Reshaping a minibinder against a HepT-like protein

A tryptophan near the end of the target chain marks the binding site, where a glutamine-rich helix runs beside a loop containing two prolines. The target is a HepT-like domain-containing protein from the Terrabacteria group, and the binder is a helical protein of 81 residues. All structures and binding outcomes here come from computer prediction, not from measurement.

Target sequence: MSHDDYRVLAARIRAELEDIERVVDKAERAVRLIHQQPEEDLYVDAAAHNLHDFYSALERLFLQIAKVVDRSVPEGERWHRDLLEQMCLPMSTLRPSVIEANTASQLDEYLRFRHVVRNVYSFHIHPQRVVQLVDAMRPLFQEVAEQLKQFAQLLEQWSGEAERG

Starting binder: SEAEELIAEFERRLDEAIEAVRRIRSPELRAQGETAARWGRILLQLAKEPGANLRSLQRNKESNIEAALEQIRKIERADRQ

A model of the two together, with the target as the first chain:
Amino acid sequence: MSHDDYRVLAARIRAELEDIERVVDKAERAVRLIHQQPEEDLYVDAAAHNLHDFYSALERLFLQIAKVVDRSVPEGERWHRDLLEQMCLPMSTLRPSVIEANTASQLDEYLRFRHVVRNVYSFHIHPQRVVQLVDAMRPLFQEVAEQLKQFAQLLEQWSGEAERG
Amino acid sequence: SEAEELIAEFERRLDEAIEAVRRIRSPELRAQGETAARWGRILLQLAKEPGANLRSLQRNKESNIEAALEQIRKIERADRQ
């Protein structure tokens, strides 16, 4: 296992978290506009789009971890859920857990919502559900971001130990 | 302190597990044990670091350290089969 691959992955994790925070900022701004103009449904679309991007970006990081560290990416109809579960299992692939089970349980709601966004016209999306998910989004982002930063630190230290011996 | 004593106990147990890994005859299983031991050392090293907002990290590190030790024991048992 190349220690340079782990360093690159750690750097990618840290950089992507900055972009994901901007997605959270946009979602929160969209919800404020929903409250100011509740008859306007375009802000619901903007919030839903950012909820979709939030999970998609996290999933992209989980896929890179599964590919680079685990050398095993789930396949099949349930691979999205299997990938999320893989991230919270300690040592299932001879590495520490990436995220806690409670954090994964909360993320599952965003995964299920993304499925809705991908499969229905925007006018079928319930504004109350969008607002609910955005309201919980920042505390969840703070949890997952901290856990991913800790994992990035583990990757960096793994690479440092390989160089020393 | 209680934290220092817990860390010292995990260090002793990890050292014992590392010695068990040295006795693993199967090269493939020994490599798996060495990987688990290395993660255990890194996790334990991070558990000794002070820092803000580390309660969740410390709990996760302790849980993952126990998992690493258990995995090494499972590998050792499989090698004897």

The binder's second helix lies against target W158 and its neighbours, while its third helix reaches the target loop around P96. Each candidate alters the template, meaning the best design so far, and is compared with it. Changes are always in the binder, and the residues they touch are the target's.

The first candidate carries I42W, replacing an isoleucine that rests against target Q157, W158 and E161. The result is predicted to be a far looser binder than the template. No reliable bound structure emerges, perhaps because the large indole ring does not fit where the helices meet.

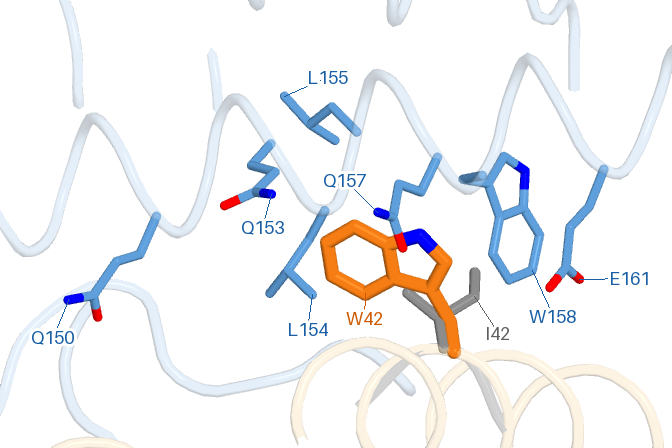
I42W laid onto the template's pose near target Q157, W158 and E161, with the old side chain gray, the new one orange and target residues blue. Throughout, dashed lines are the polar contacts of just the one model drawn; some don't hold up in repeat predictions, and the text doesn't count them.

Next comes R38L+I42E. Binder R38 lies along target W158, hydrogen-bonds to its backbone and forms a salt bridge with E161, which I42 also touches. Judged against the template, the pair confers greatly diminished predicted binding. The placement is uncertain, but leucine cannot make the arginine's polar bonds, and glutamate may be repelled by E161.

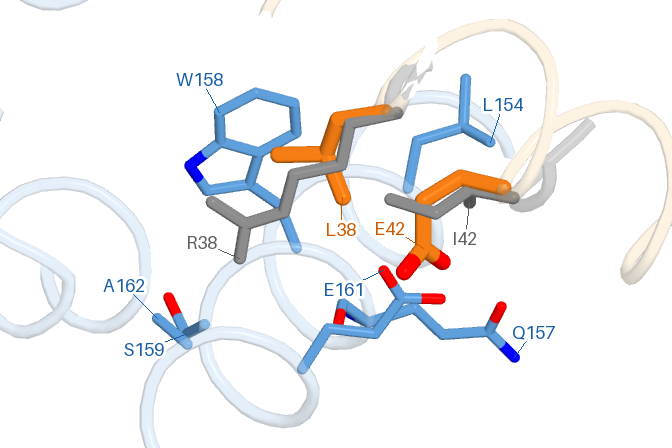
R38L+I42E laid onto the template's pose near target Q157, W158 and E161.

R38H+L46Q changes the same arginine along with a leucine that sits against target Q153, L154 and Q157. Carrying both, the binder is expected to attach much less firmly. Again the complex cannot be modelled with confidence. Histidine is short and mostly uncharged, and glutamine is polar cover for L154, so either could be responsible.

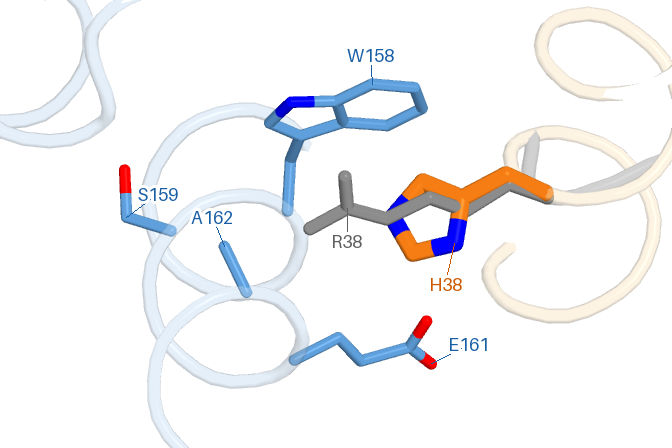
R38H laid onto the template's pose beside target W158 and E161.

L46Y+N64M pairs that leucine with an asparagine that touches target P96 and hydrogen-bonds to S97, including its backbone. This candidate is a looser binder in the prediction, with no dependable bound structure. Tyrosine may crowd the target helix and methionine lacks the hydrogen-bonding amide, but their effects cannot be separated.

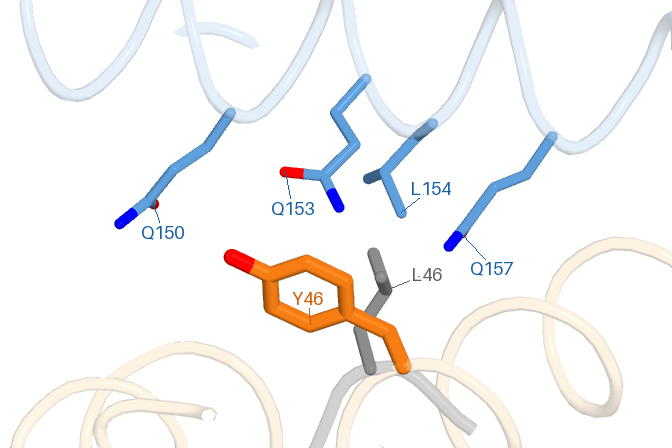
L46Y beside target Q153, L154 and Q157.

W39A+I42V alters I42 together with the binder's own tryptophan, which nestles among target Y6, M91, R95, P96, L154 and W158 and hydrogen-bonds to the L94 backbone. The changes confer much weaker modelled binding, and the binder finds no settled position. Both side chains shrink, probably leaving the nonpolar centre of the site underfilled.

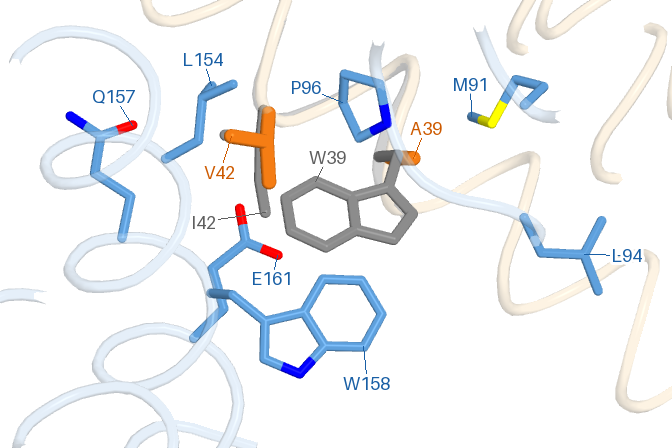
W39A+I42V laid onto the template's pose near target P96, L154 and W158.

A67E replaces an alanine that touches target P90. With it, the binder is predicted to attach about as firmly as before. The glutamate still meets P90, and binder T35 and A36 pick up contacts with target T93 and S92. The charge can probably point into solvent. The starting design remains the template.

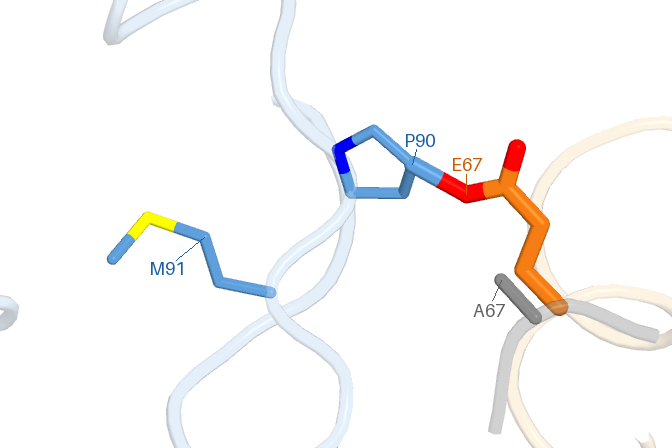
A67E beside target P90 and M91.

W39I+R59Y changes the central tryptophan and an arginine that forms a salt bridge with target E100. The computed outcome is a far looser binder, without a trustworthy bound arrangement. Isoleucine is nonpolar, but it has neither the broad ring nor its hydrogen-bond donor. The missing charge at 59 may also contribute.

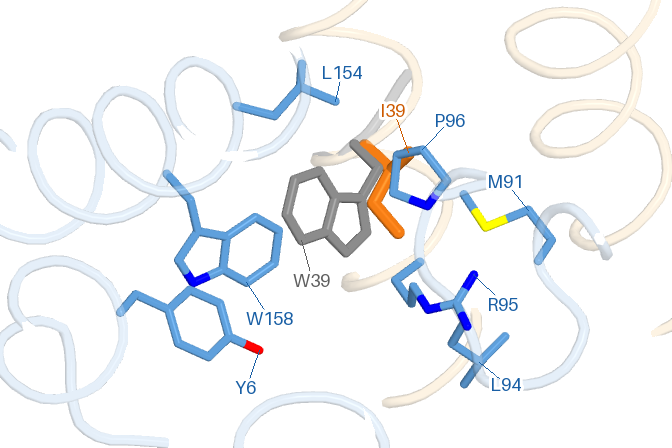
W39I laid onto the template's pose among target Y6, L94, P96, L154 and W158.

N64P, on its own, replaces the asparagine that touches target P96 and bonds to S97. Judged against the template, it confers improved predicted binding. The proline only grazes target M91, and binder L43 loses P96. Meanwhile binder T35 gains target L94, Q71 gains M91, and R55 forms a salt bridge with E100. Proline usually disturbs a helix, so the benefit may come from a small rearrangement that allows these contacts. N64P is carried forward in the new template.

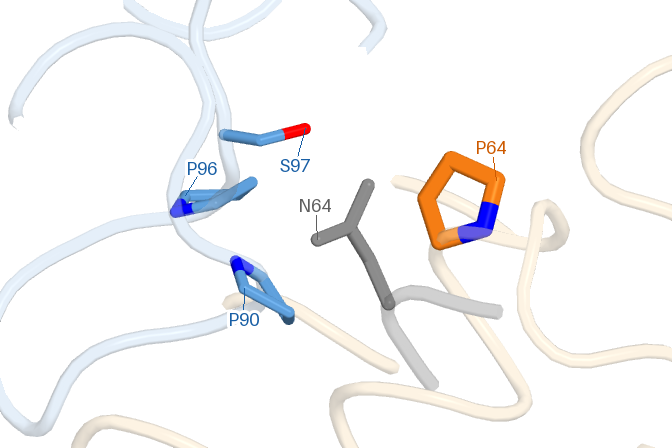
N64P near target P90, P96 and S97.

S56R lengthens a serine that has no lasting contact with the target. Carrying it, the binder is expected to attach with roughly equal firmness. The arginine reaches target Q150, but a flexible side chain brushing a polar surface probably adds little. The change is not kept.

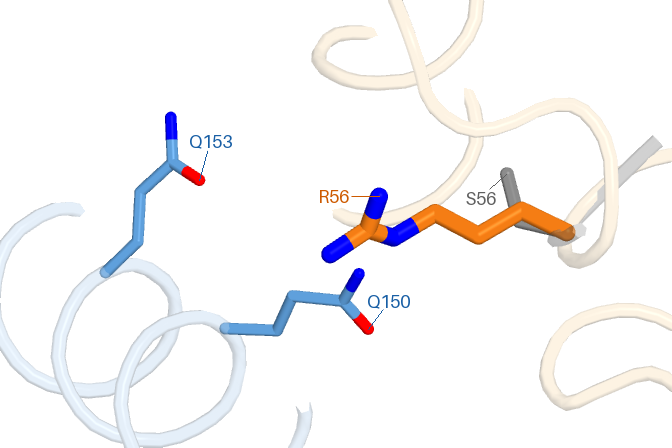
S56R near target Q150 and Q153.

E49Q+P64N swaps a loop glutamate, in faint contact with target Q153 and Q157, for its neutral amide, and returns the proline near M91 to asparagine. The resulting binder is predicted to be far tighter than the template. N64 recovers P96 and its bonds to S97. Binder L43 regains P96, and Q32 and L57 meet target L94 and E146, although the R55 salt bridge goes.

This candidate becomes the template. It differs from the start only by E49Q and is predicted to bind far better than the start too, which isolates that change. The contacts of Q49 are still faint and do not explain the gain. One possibility is that removing a negative charge eases the approach to a target face bearing E146 and E161.

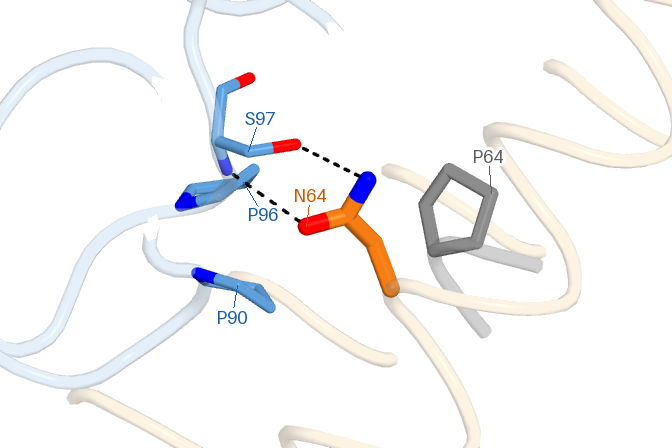
P64N near target P90, P96 and S97.

I42L+Q45R changes the isoleucine, which now touches target L154 as well as Q157, W158 and E161, and a glutamine that skims Q157. Together they confer sharply diminished computed binding. L42 misses L154, and binder Q32 and L57 lose contacts. R45 forms a salt bridge with target E161 but also approaches the positive R164. Altered packing or charge repulsion could each outweigh the new bridge.

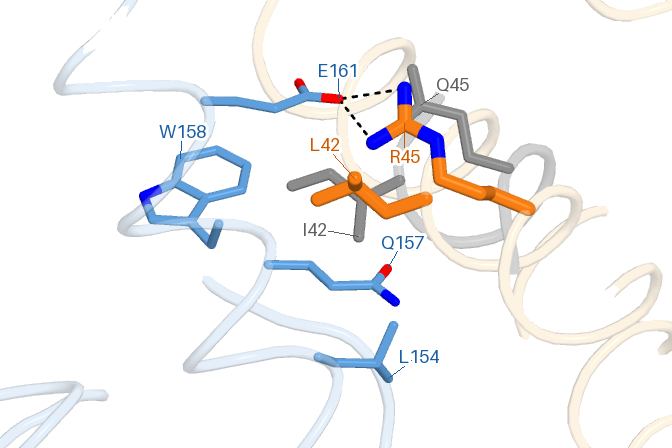
I42L+Q45R beside target L154, Q157, W158 and E161.

R38I+S56R replaces the arginine that engages target W158 and E161, and the serine, now in slight contact with E100. This binder is predicted to attach much less firmly. R56 stays marginal, while I38 touches W158 and A162 without the arginine's polar bonds. The binder shifts, and W39 loses its hydrogen bond to the target L94 backbone. Since S56R made little difference on an earlier template, R38I is the likelier cause.

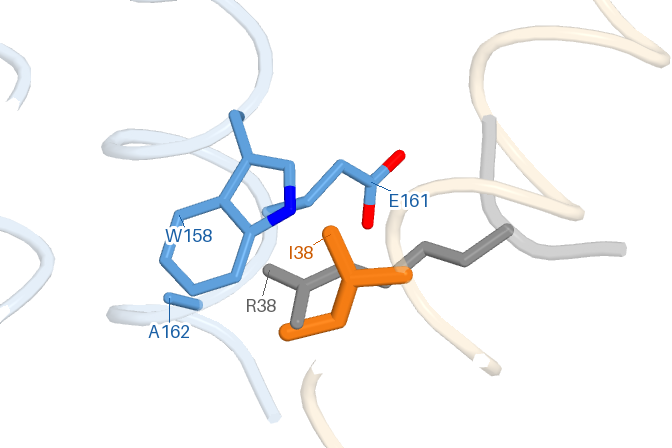
R38I beside target W158, E161 and A162.

R38I+Q71E combines the same arginine change with one at a glutamine resting on target L94. The prediction is for a far looser binder. E71 still touches L94, and I38 again meets W158 and A162. The binder moves, with W39 losing both its hydrogen bond and its contact with target L154. The repeated pattern suggests that R38 helps hold W39 in place, although it is never changed alone.

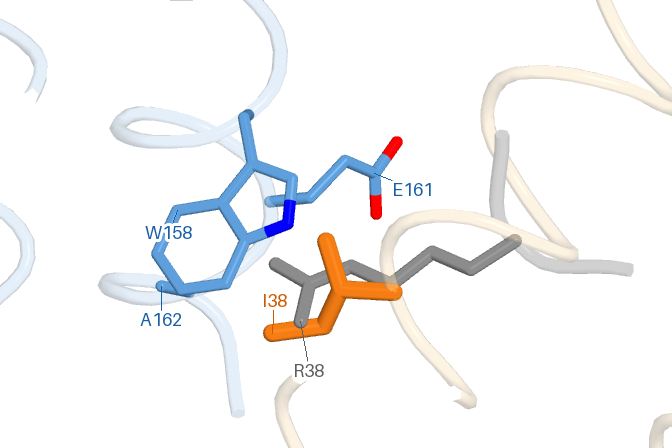
R38I near target W158, E161 and A162.

L43M replaces a leucine that spans target P96 and L154. Relative to the template, it confers greatly reduced modelled binding. Methionine touches the same residues, yet binder L57 loses target E146 and Q147, and K61 loses its hydrogen bond to Q150. The longer, unbranched chain may nudge the binder's third helix out of position.

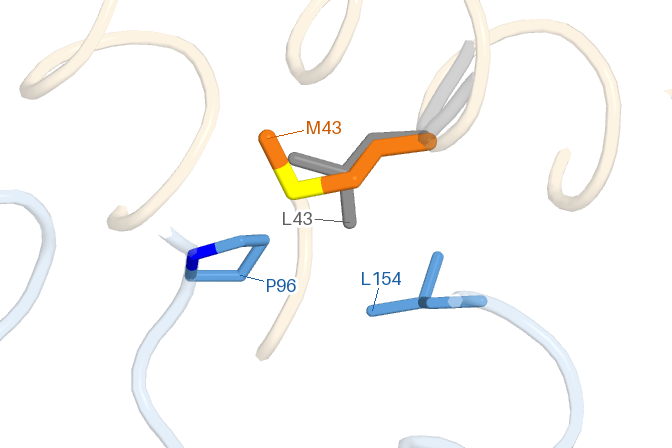
L43M beside target P96 and L154.

K61M+N64G changes the lysine that touches and hydrogen-bonds to target Q150, and the asparagine at P96 and S97. Carrying them, the binder is expected to attach far less firmly. Neither new residue keeps a steady contact. Binder L57 and N60 lose partners too, though S56 gains a bond to Q150. Giving up both polar attachments, with a flexible glycine in the helix, probably loosens this side of the interface.

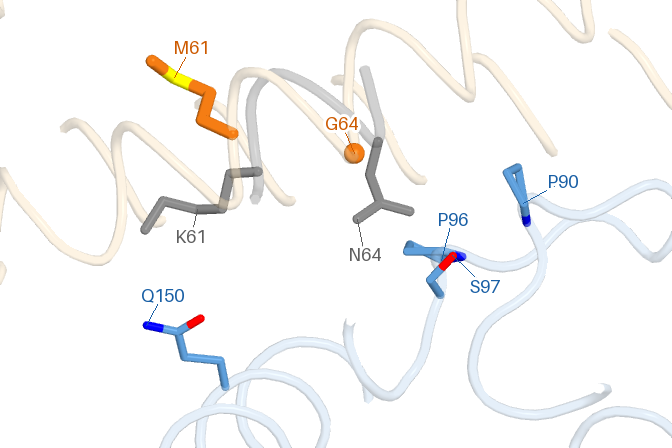
K61M+N64G near target P96, S97 and Q150.

I42Y+A67E alters the isoleucine beside target W158 and the alanine that now touches P90 and M91. The result is a far looser binder by prediction, and its placement is unreliable. A67E alone was tolerated on the starting design, so suspicion falls on the tyrosine, which may be too bulky, as tryptophan seemed to be.

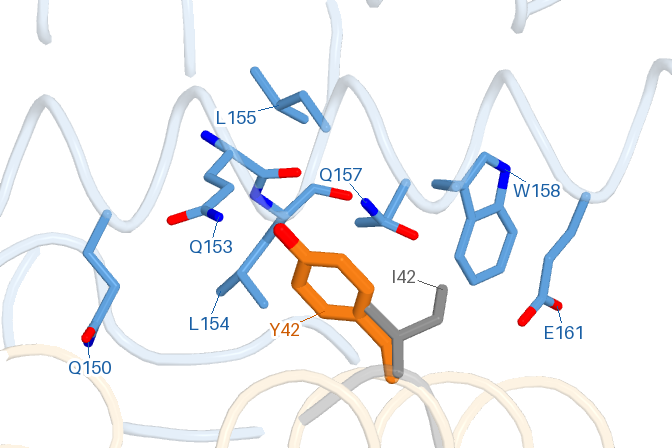
I42Y laid onto the template's pose near target L154, Q157, W158 and E161.

R41G+L57H replaces an arginine with no stable target contact and a leucine lying against target E146, Q147 and Q150. The pair confers much poorer predicted binding. H57 hydrogen-bonds to E146 and Q150 but leaves Q147, while binder K61 loses its bond to Q150 and I42 loses L154. Histidine may compete with the lysine, or G41, still clear of the target, may destabilize the second helix.

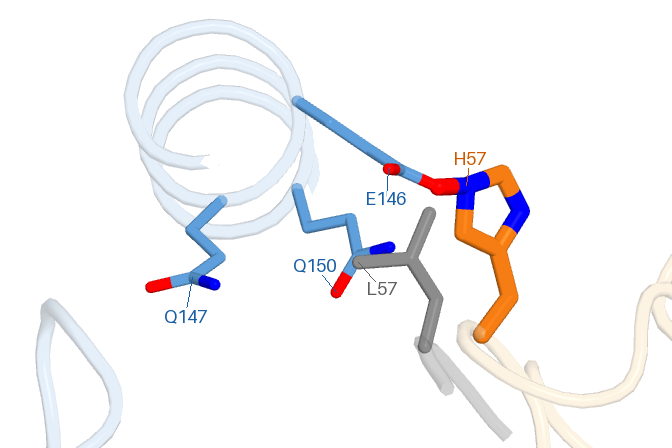
L57H beside target E146, Q147 and Q150.

S63H enlarges a serine that makes no consistent contact with the target. With this change, the binder is computed to attach less firmly. The histidine only brushes target P90, and the contacts give no clear reason for the decline.

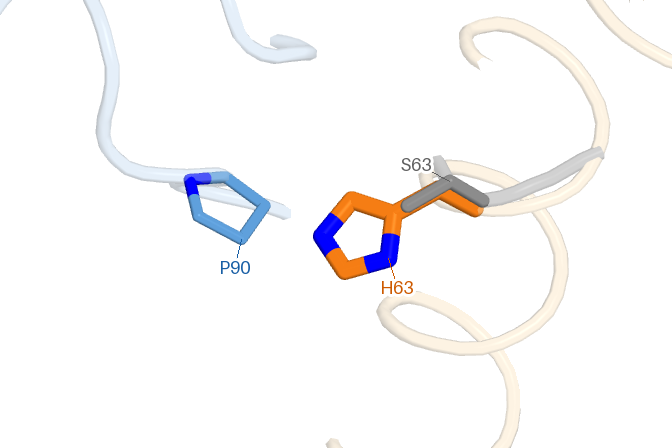
S63H near target P90.

The best design overall is the template obtained with E49Q+P64N, which amounts to the starting binder with E49Q. Its interface is modelled with confidence, and its predicted binding is far better than that of the start.

Final binder: SEAEELIAEFERRLDEAIEAVRRIRSPELRAQGETAARWGRILLQLAKQPGANLRSLQRNKESNIEAALEQIRKIERADRQ

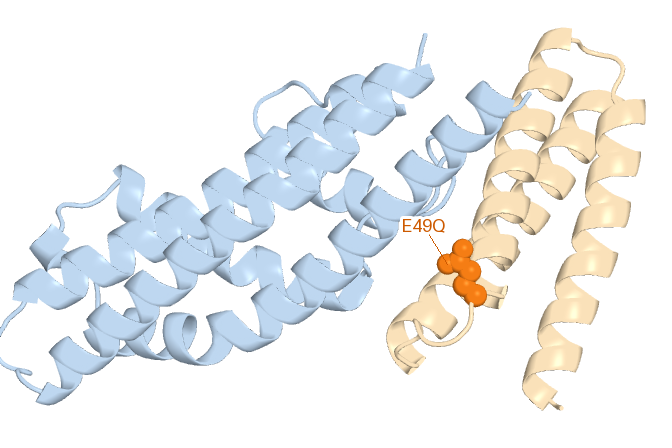
The whole final complex, with the target pale blue, the binder pale orange and the side chain that differs from the start as orange spheres.

For this target, the predictions favor a closely fitted nonpolar centre on the binder's second helix. Tryptophan at 39 fills the space among target Y6, P96, L154 and W158, supported by isoleucine at 42 and leucines at 43 and 46. Arginine at 38 adds polar bonds to target W158 and E161, and neutral glutamine is preferred to glutamate at 49.

On the third helix, the favored design has leucine at 57 and lysine at 61 against target Q150, and asparagine at 64 bonding to S97. Position 64 has some latitude, since proline improved predicted binding while 49 was still glutamate. Arginine at 56 and glutamate at 67 are tolerated singly on earlier templates, without benefit.

The predictions argue against tryptophan at 42, methionine at 43 and histidine at 63, each tested alone. Evidence from paired changes also discourages shrinking W39, replacing R38 or trading I42 for another shape. New salt bridges and hydrogen bonds at the edges do not appear to compensate when the central fit is disturbed.